# Reshaping a nanobody against a Bacillales cupin

The target was a cupin type-2 domain-containing protein from Bacillales.

Target sequence: MKRLLPFMSASDGKDAGGTAANDNVSAFYFEENGGIPNNPFLPVLIYHGVFKGRTDEIEKVFQKNNWGNNWVWTIFPYHHFHSNSHEVIAVRSGHAKVQLGGPQGKIFTISEGDCVLMPAGTGHKRIESGGGFAVTGGYPGGQDYDTQMRADETLRENIRKTGMPETDPVFGKNGPLFSYWTPEPGGKAG

Starting nanobody, numbered sequentially along the chain: EVQLLESGGGEVQPGGSLRLSCAASGFTGPILISSWYRQAPGKQREWVSTIFSDGGTVYAESVKGRFTISRDNAKNTLYLQMSSLRAEDTAVYYCAKALPGTLPKPGRPEGYNYWGQGTLVTVKP

Backbone model:
Amino acid sequence: MKRLLPFMSASDGKDAGGTAANDNVSAFYFEENGGIPNNPFLPVLIYHGVFKGRTDEIEKVFQKNNWGNNWVWTIFPYHHFHSNSHEVIAVRSGHAKVQLGGPQGKIFTISEGDCVLMPAGTGHKRIESGGGFAVTGGYPGGQDYDTQMRADETLRENIRKTGMPETDPVFGKNGPLFSYWTPEPGGKAG
Amino acid sequence: EVQLLESGGGEVQPGGSLRLSCAASGFTGPILISSWYRQAPGKQREWVSTIFSDGGTVYAESVKGRFTISRDNAKNTLYLQMSSLRAEDTAVYYCAKALPGTLPKPGRPEGYNYWGQGTLVTVKP
């Protein structure tokens, strides 16, 4: 229970237009299913409403926190994942139903100001959308990334080798990401 | 043979409207992604809008609220309705389509399997 819906205090409290120190971040774990590997160790994080009223700042915030290679687009309408990078998206406009974690995963409604952090391997698919739905994406260090639709052992190894980011894409060095994401014990470097 | 043929370009006054068409023929399988791109003289090809197989759409910020992408599956035709046209919209407009197994990155022309020849839109000063 605590791993699924913990409350988090913002350590770098921003009072200008900011919410209370206990902004909600939700965490969801997904096991491999339907050819989608997901991440066996790291949860998907949903930052509820963190950009509401300030979606014009999304790219600047991602870049400040070293989540680059940004774009504005949508989410593909089929299950896919990135094996060699984590991905963050934030909703700039509109709303969508998205299925995270593969065909047996969970459907979420996301809307303007929401932010979704997906560890390497996380399946994602847009089920439906409206209101001019668009997202801004980003990747740790601005790295390039693959797009895949079905796991194999090489892709699972890529997922295991994808290291921790240096910063939370929304909150920086001491953000909620580091409360949920820990390196796998006994994992092999390189 | 797969072919994409754009039409509907021309000269228009500022504030005017045009509807571009892209007729597709020769496809033997499903189309996942259909997009409009444009290229002004001396500039790189720029993404304009995308429609996905499920009907979802996304627009470049510079055209949002002024342009509408749509399609007619019975006619195998992609459309771009352009309104409130400005001088900076002057460009050759291209349609592009991606098949299953090819996954273009957002805003990047790489990964589209097929491109049309283009249709010129000129917005007079």

All structures and binding outcomes here were predicted, not measured.

## The surface around target Phe76 and Tyr78

The first mutant combined p.Pro30Glu in CDR1 with p.Leu103Ile in CDR3 and performed about as well as the start in silico. Neither residue at binder position 30 kept a steady hold on the target. Leu103 had rested against target Tyr78 and Thr147, while isoleucine met Phe76, Thr147 and Met149, apparently an even trade of hydrophobic contacts. The starting design remained the running best.

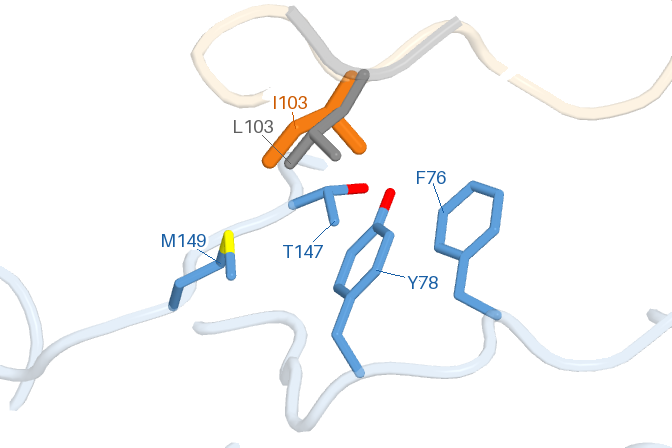
The p.Leu103Ile swap, with the old side chain in gray, the new one in orange, and target Phe76, Tyr78, Thr147 and Met149 in blue. Here and below, any dashes link polar atoms that lie close in one sampled model; some don't hold up in repeat predictions, and the text doesn't count them.

Pairing p.Leu32Ile in CDR1 with p.Phe52Tyr in CDR2 gave a far poorer predicted binder. Leu32 had leaned on target Tyr78, and Phe52 had lain across target Trp73, Thr74, Phe76 and Pro77. Although both swaps were conservative, the mutant could not be placed reliably, and their effects could not be separated here.

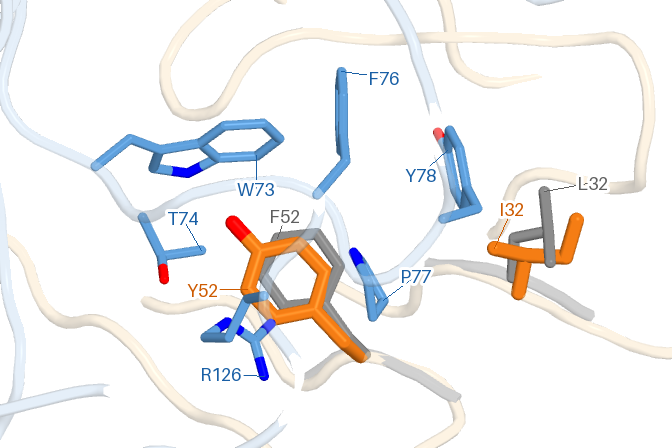
The p.Leu32Ile and p.Phe52Tyr swaps, overlaid on the earlier pose beside target Trp73, Phe76, Pro77 and Tyr78.

A mutant carrying p.Ser53Leu and p.Val58Leu in CDR2, plus p.Pro104Ile in CDR3, underperformed badly in silico. Ser53 had lacked a steady partner, Val58 had sat against target Trp73 and Thr74, and Pro104 had grazed target Trp73 and Phe76. Crowding or the loss of proline's rigidity could have been responsible, but no trustworthy complex emerged to show it.

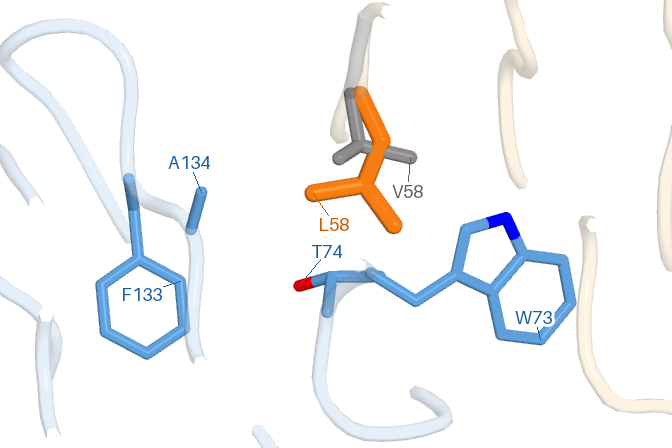
The p.Val58Leu swap, superimposed on the earlier pose with target Trp73, Thr74, Phe133 and Ala134.

Alone, p.Phe52Tyr was predicted to destabilize the complex severely. One added hydroxyl was enough to leave the binding mode uncertain. I suspect the phenyl ring fitted the target's Trp73 to Pro77 stretch too closely to accommodate a polar tip.

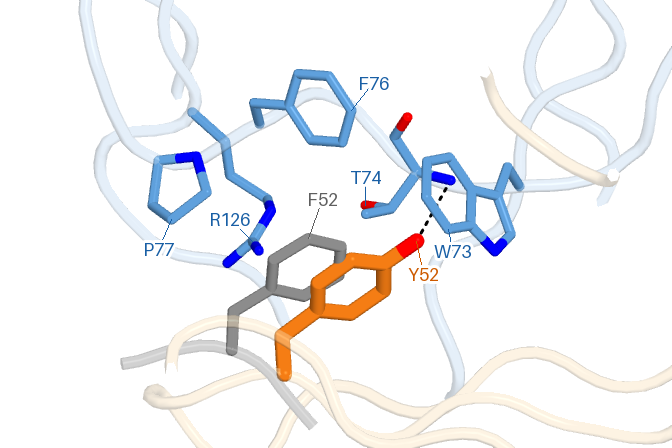
The p.Phe52Tyr swap among target Trp73, Thr74, Phe76, Pro77 and Arg126.

The CDR2 swap p.Asp54Trp made a much poorer predicted binder. Asp54 had touched target Pro77 and formed a salt bridge with target Arg126. The mutant had no dependable placement, and either the lost charge or the bulk of the indole could explain that.

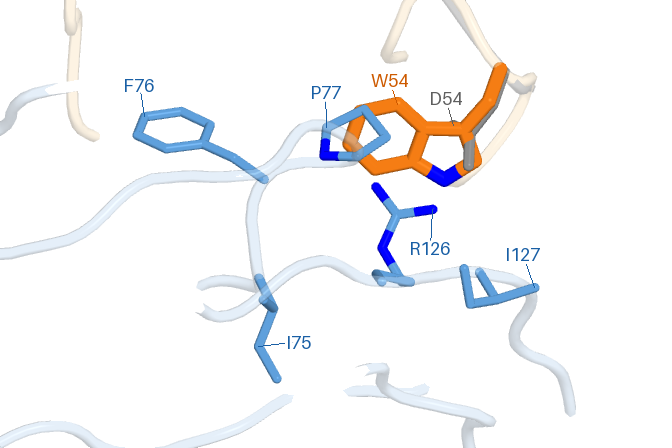
The p.Asp54Trp swap, laid onto the earlier pose near target Pro77 and Arg126.

With p.Leu32Val and p.Pro104Ile, the nanobody underperformed by a wide margin in silico. Valine may have fallen short of target Tyr78, while replacing proline may have loosened CDR3 beside target Trp73 and Phe76. The model was too uncertain to support either idea.

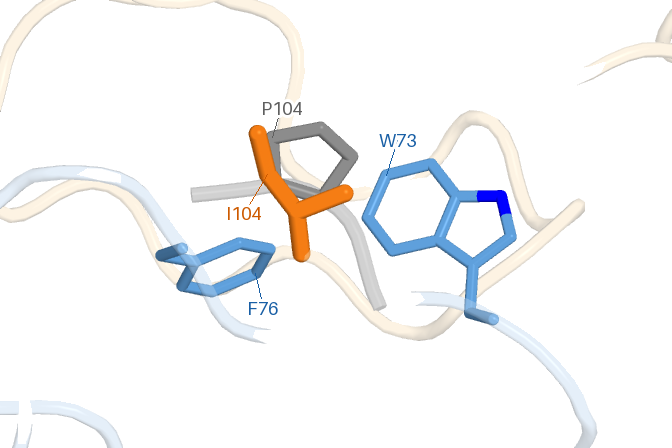
The p.Pro104Ile swap beside target Trp73 and Phe76.

Together, p.Ser53Asp in CDR2 and p.Thr102Arg in CDR3 were predicted to stabilize the complex. Where serine had made no lasting contact, Asp53 lay against target Tyr78 and hydrogen-bonded to it. Tyrosine suits such a partner, offering both a ring surface and a hydrogen-bond donor. Binder position 102 had no steady contact before or after, so Asp53 was the likelier contributor, though neither swap was tested alone. Both entered the running best.

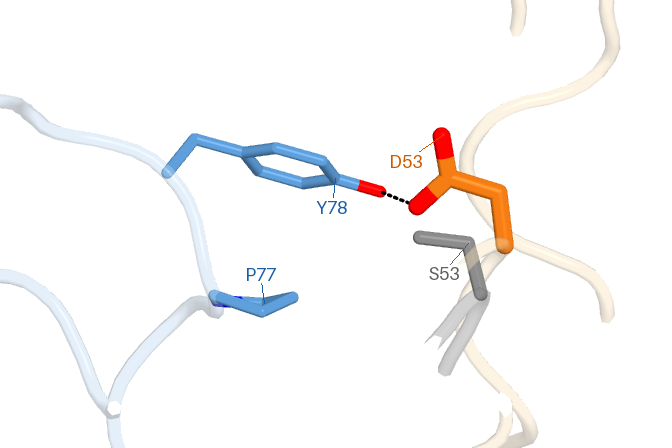
The p.Ser53Asp swap with target Pro77 and Tyr78.

## The aromatic face and the target's Asp144 to Met149 loop

On that background, p.Gly107Leu in CDR3 left predicted binding essentially unchanged. Leucine reached target Trp73, whereas glycine had held nothing steadily. The backbone of binder Asp53 also gained a hydrogen bond to target Tyr78, and binder Leu103 reached target His80. These additions brought no clear benefit, and the swap was not kept.

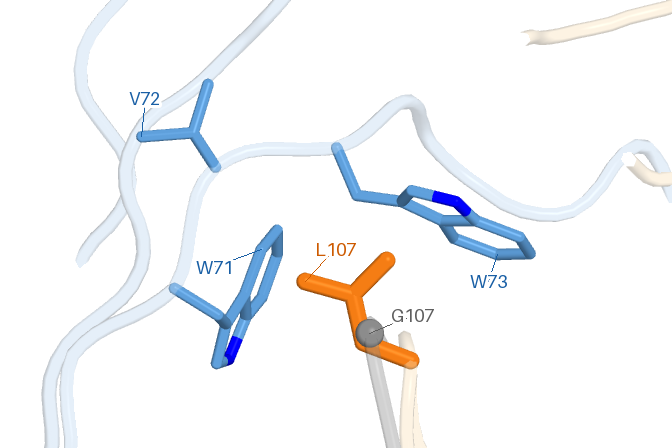
The p.Gly107Leu swap alongside target Trp71, Val72 and Trp73.

The p.Leu103Arg mutant underperformed heavily in silico. In the running best, Leu103 nestled among target Phe76, Thr147 and Met149. No convincing arrangement was found with arginine, probably because a long, charged side chain suited this largely nonpolar patch poorly, whereas isoleucine had preserved leucine's size and character.

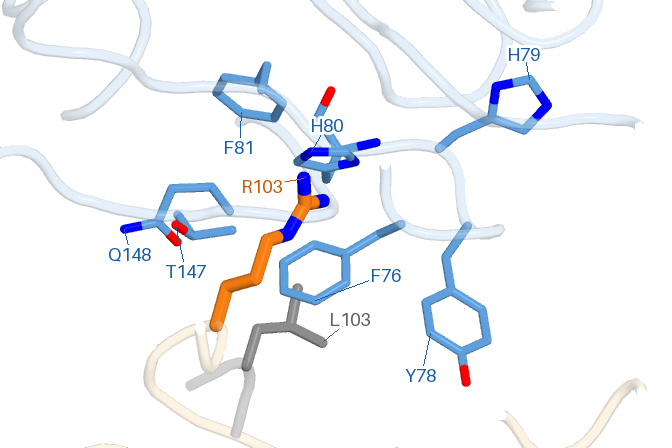
The p.Leu103Arg swap, overlaid on the earlier pose with target Phe76, Tyr78, His80 and Thr147.

Combining p.Lys105Phe, p.Gly107Val and p.Arg108His in CDR3 was predicted to destabilize the complex greatly. Lys105 and Arg108 had both formed salt bridges with target Asp144. The lysine had also lain along target Tyr145 and hydrogen-bonded to its backbone, while the arginine had hydrogen-bonded to target Asn69. Removing both positive charges was a plausible cause, but without a reliable structure I could not exclude an effect of replacing the flexible Gly107.

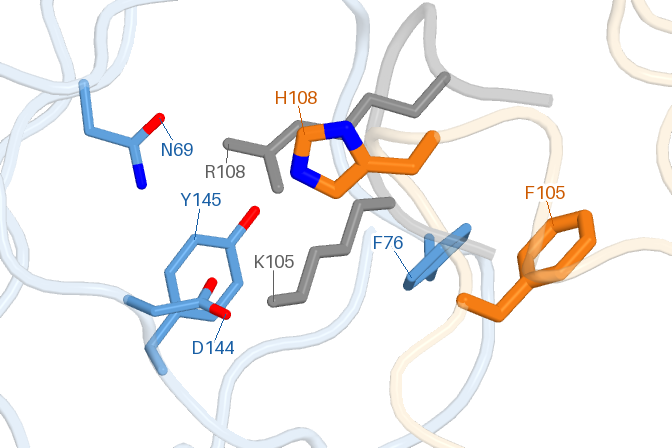
The p.Lys105Phe and p.Arg108His swaps, placed on the earlier pose near target Asn69, Asp144 and Tyr145.

A mutant with p.Phe52Ile and p.Leu103Ile was a far poorer predicted binder, and its position on the target was unresolved. Isoleucine at 103 had been tolerated earlier, albeit in another background, so suspicion fell on binder position 52. A branched aliphatic group probably could not replace a flat ring against target Trp73, Phe76 and Pro77.

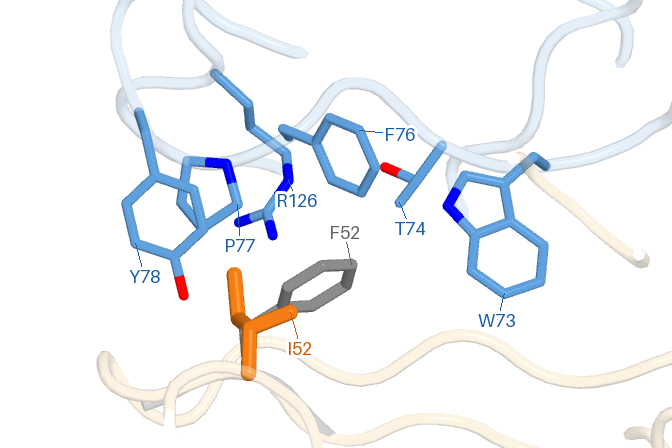
The p.Phe52Ile swap, superimposed on the earlier pose beside target Trp73, Thr74, Phe76 and Pro77.

Introducing p.Asp53Ser, p.Val58Ala and p.Leu103Pro made the nanobody underperform drastically in silico. The swaps removed the carboxylate that had bonded to target Tyr78, shortened the side chain facing target Trp73 and Thr74, and constrained the backbone beside target Phe76. Any of these might have mattered, and no credible pose was available to distinguish them.

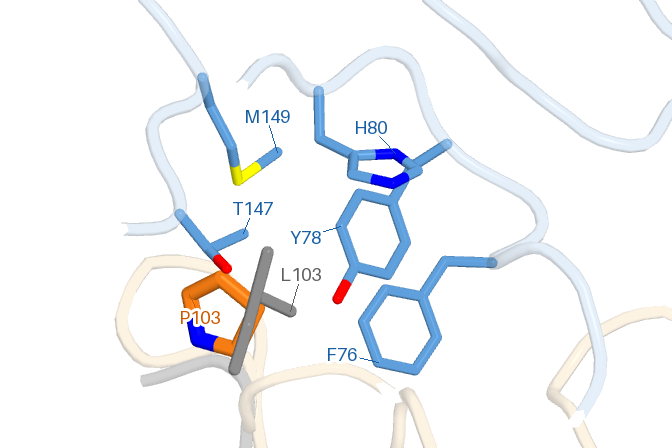
The p.Leu103Pro swap with target Phe76, Tyr78, His80, Thr147 and Met149.

The pair p.Leu32Tyr and p.Lys105Leu yielded a poorer predicted binder. Tyr32 met target Pro77 and Tyr78 but lacked the backbone hydrogen bond that Leu32 had made to Tyr78. Leu105 left target Asp144 and Tyr145 for the more hydrophobic Trp73 and Phe76. The whole pose shifted, with binder Phe52 losing target Phe76 and Pro77, and binder Asp53 losing its bond to Tyr78. New hydrogen bonds from binder Asp54 to target Ser129, and from binder Arg108 to the target's Tyr145 backbone, apparently did not compensate.

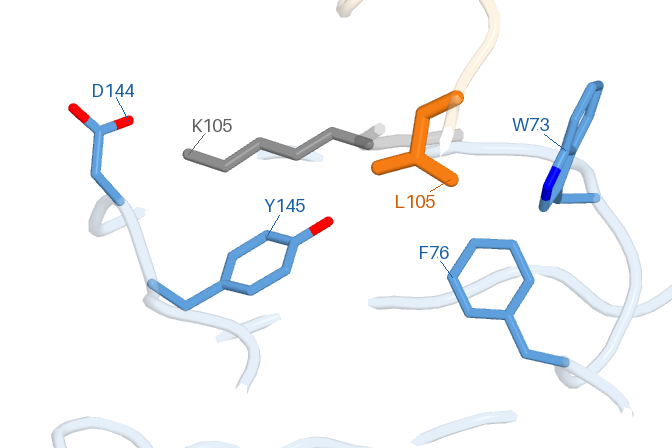
The p.Lys105Leu swap with target Trp73, Phe76, Asp144 and Tyr145.

Adding tryptophans through p.Gly56Trp in CDR2 and p.Pro104Trp in CDR3 was predicted to destabilize the complex sharply. Gly56 had only skimmed target Arg126, and Pro104 target Phe76. The mutant found no well-defined binding mode, perhaps because there was little room, or because glycine and proline had been shaping their loops.

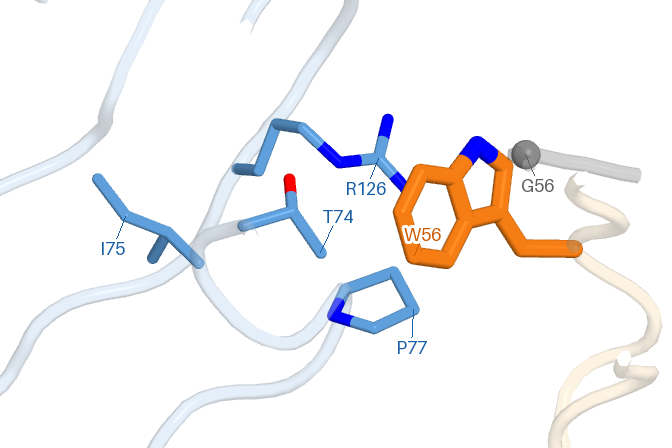
The p.Gly56Trp swap near target Thr74, Ile75, Pro77 and Arg126.

## CDR3 between target Trp73 and Asp144

The p.Tyr112Arg mutant underperformed in silico. Tyr112 had merely brushed target Trp73, and arginine found no steady partner, yet contacts changed along CDR3. Binder Pro106 left Trp73 for target Phe76 and His82 and gained a backbone hydrogen bond to target Tyr145. Binder Leu103 lost Phe76, and binder Arg108 lost its salt bridge to target Asp144. The tyrosine may therefore have supported the loop's conformation.

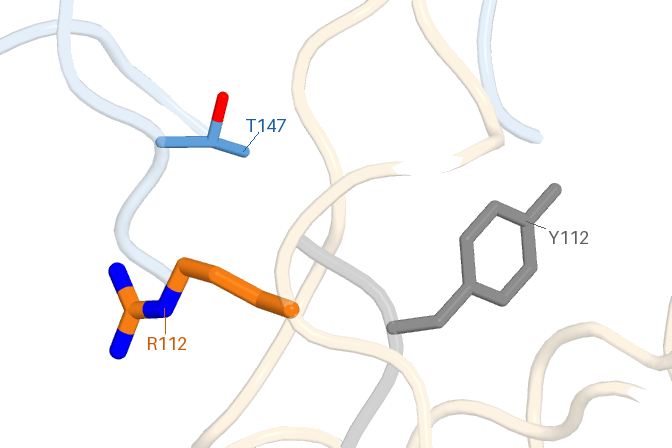
The p.Tyr112Arg swap and target Thr147, with the old binder laid onto the new pose.

By itself, p.Lys105Asn was predicted to destabilize the complex. Asparagine stayed against target Tyr145 but lost both the hydrogen bond to its backbone and the salt bridge to target Asp144. This suggested that lysine's reach and charge mattered beyond simple packing.

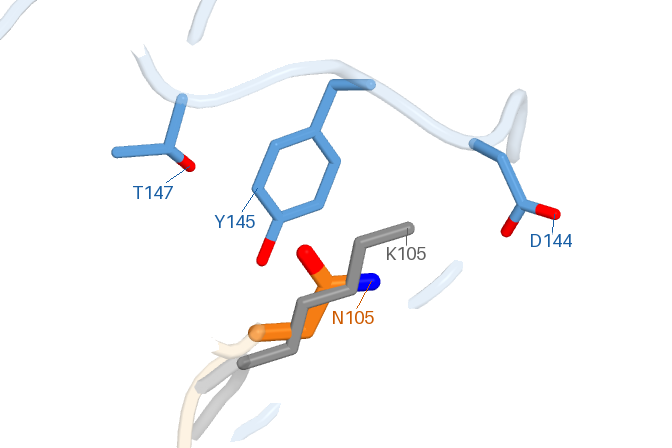
The p.Lys105Asn swap beside target Asp144, Tyr145 and Thr147.

The p.Gly107Asp mutant outperformed the running best in silico and replaced it. Asp107 made only glancing contact with target Trp71, Val72 and Trp73. Elsewhere, binder Leu103 gained target His80 and binder Pro104 settled against target Phe76, while binder Arg108 lost its salt bridge to target Asp144. The loop may have seated differently, but the contacts did not clearly explain the gain.

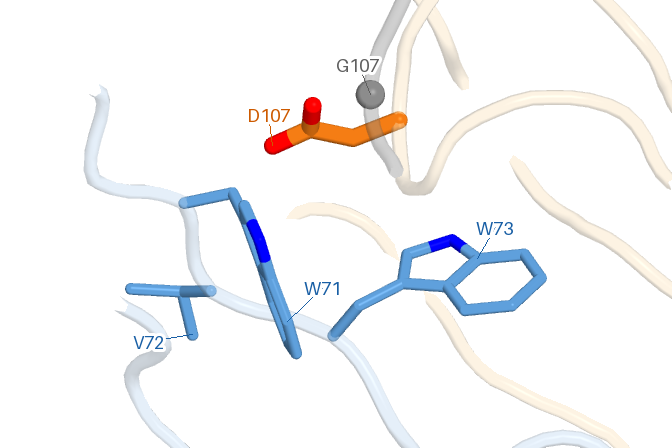
The p.Gly107Asp swap alongside target Trp71, Val72 and Trp73.

Combining p.Ile33Val in CDR1 with p.Asp107Leu and p.Asn113Asp in CDR3 gave a better predicted binder, and all three swaps were kept. Val33 retained isoleucine's contact with target Phe76 but not Tyr78, Leu107 rested on target Trp73, and binder position 113 remained without a steady partner. Binder Leu32 gained target Met149, while binder Phe52 and Val58 lost target Thr74 and binder Asp54 lost target Pro77. No single swap could be credited, especially as leucine at 107 had earlier only matched glycine.

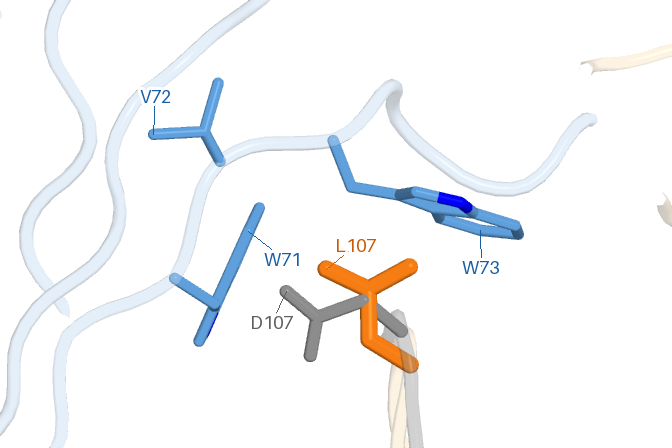
The p.Asp107Leu swap with target Trp71, Val72 and Trp73.

## The whole interface

That mutant was the best overall and a far better predicted binder than the start. It carried p.Ile33Val, p.Ser53Asp, p.Thr102Arg, p.Gly107Leu and p.Asn113Asp, and its interface was modelled with confidence.

Final sequence: EVQLLESGGGEVQPGGSLRLSCAASGFTGPILVSSWYRQAPGKQREWVSTIFDDGGTVYAESVKGRFTISRDNAKNTLYLQMSSLRAEDTAVYYCAKALPGRLPKPLRPEGYDYWGQGTLVTVKP

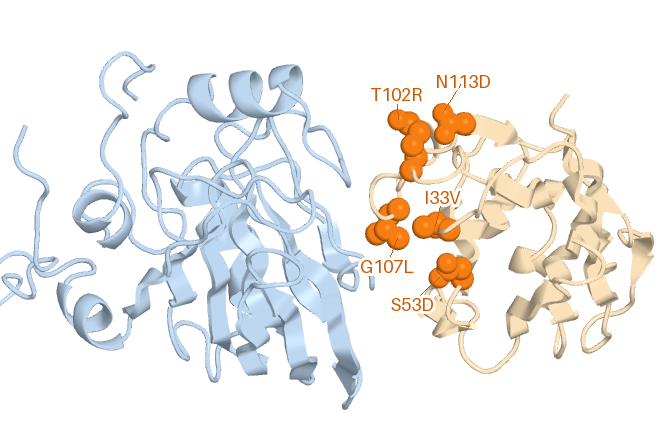
The final complex, with the target in pale blue, the binder in pale orange, and side chains that differ from the start as orange spheres.

The predictions favored close-fitting nonpolar side chains over the target's aromatic face. Binder Phe52 spanned target Trp73, Phe76, Pro77 and Tyr78, while binder Trp47, Thr50, Pro106 and Leu107 surrounded Trp73. Binder Leu32, Val33, Leu103 and Pro104 covered the patch around target Phe76, Tyr78 and Met149, with a medium-sized aliphatic residue preferred at 103.

Around that core, they favored matched polar partners: binder Asp53 for target Tyr78, a long, positive Lys105 for target Asp144 and the Tyr145 backbone, and a retained hydrogen bond from binder Arg108 to target Asn69. They argued against tyrosine at binder position 52, tryptophan at 54, arginine at 103 or 112, and neutral replacements at 105. Every mutant that altered binder Leu32, Val58 or Pro104 also fared worse in silico, though always alongside other swaps, so the case for preserving those residues was less direct.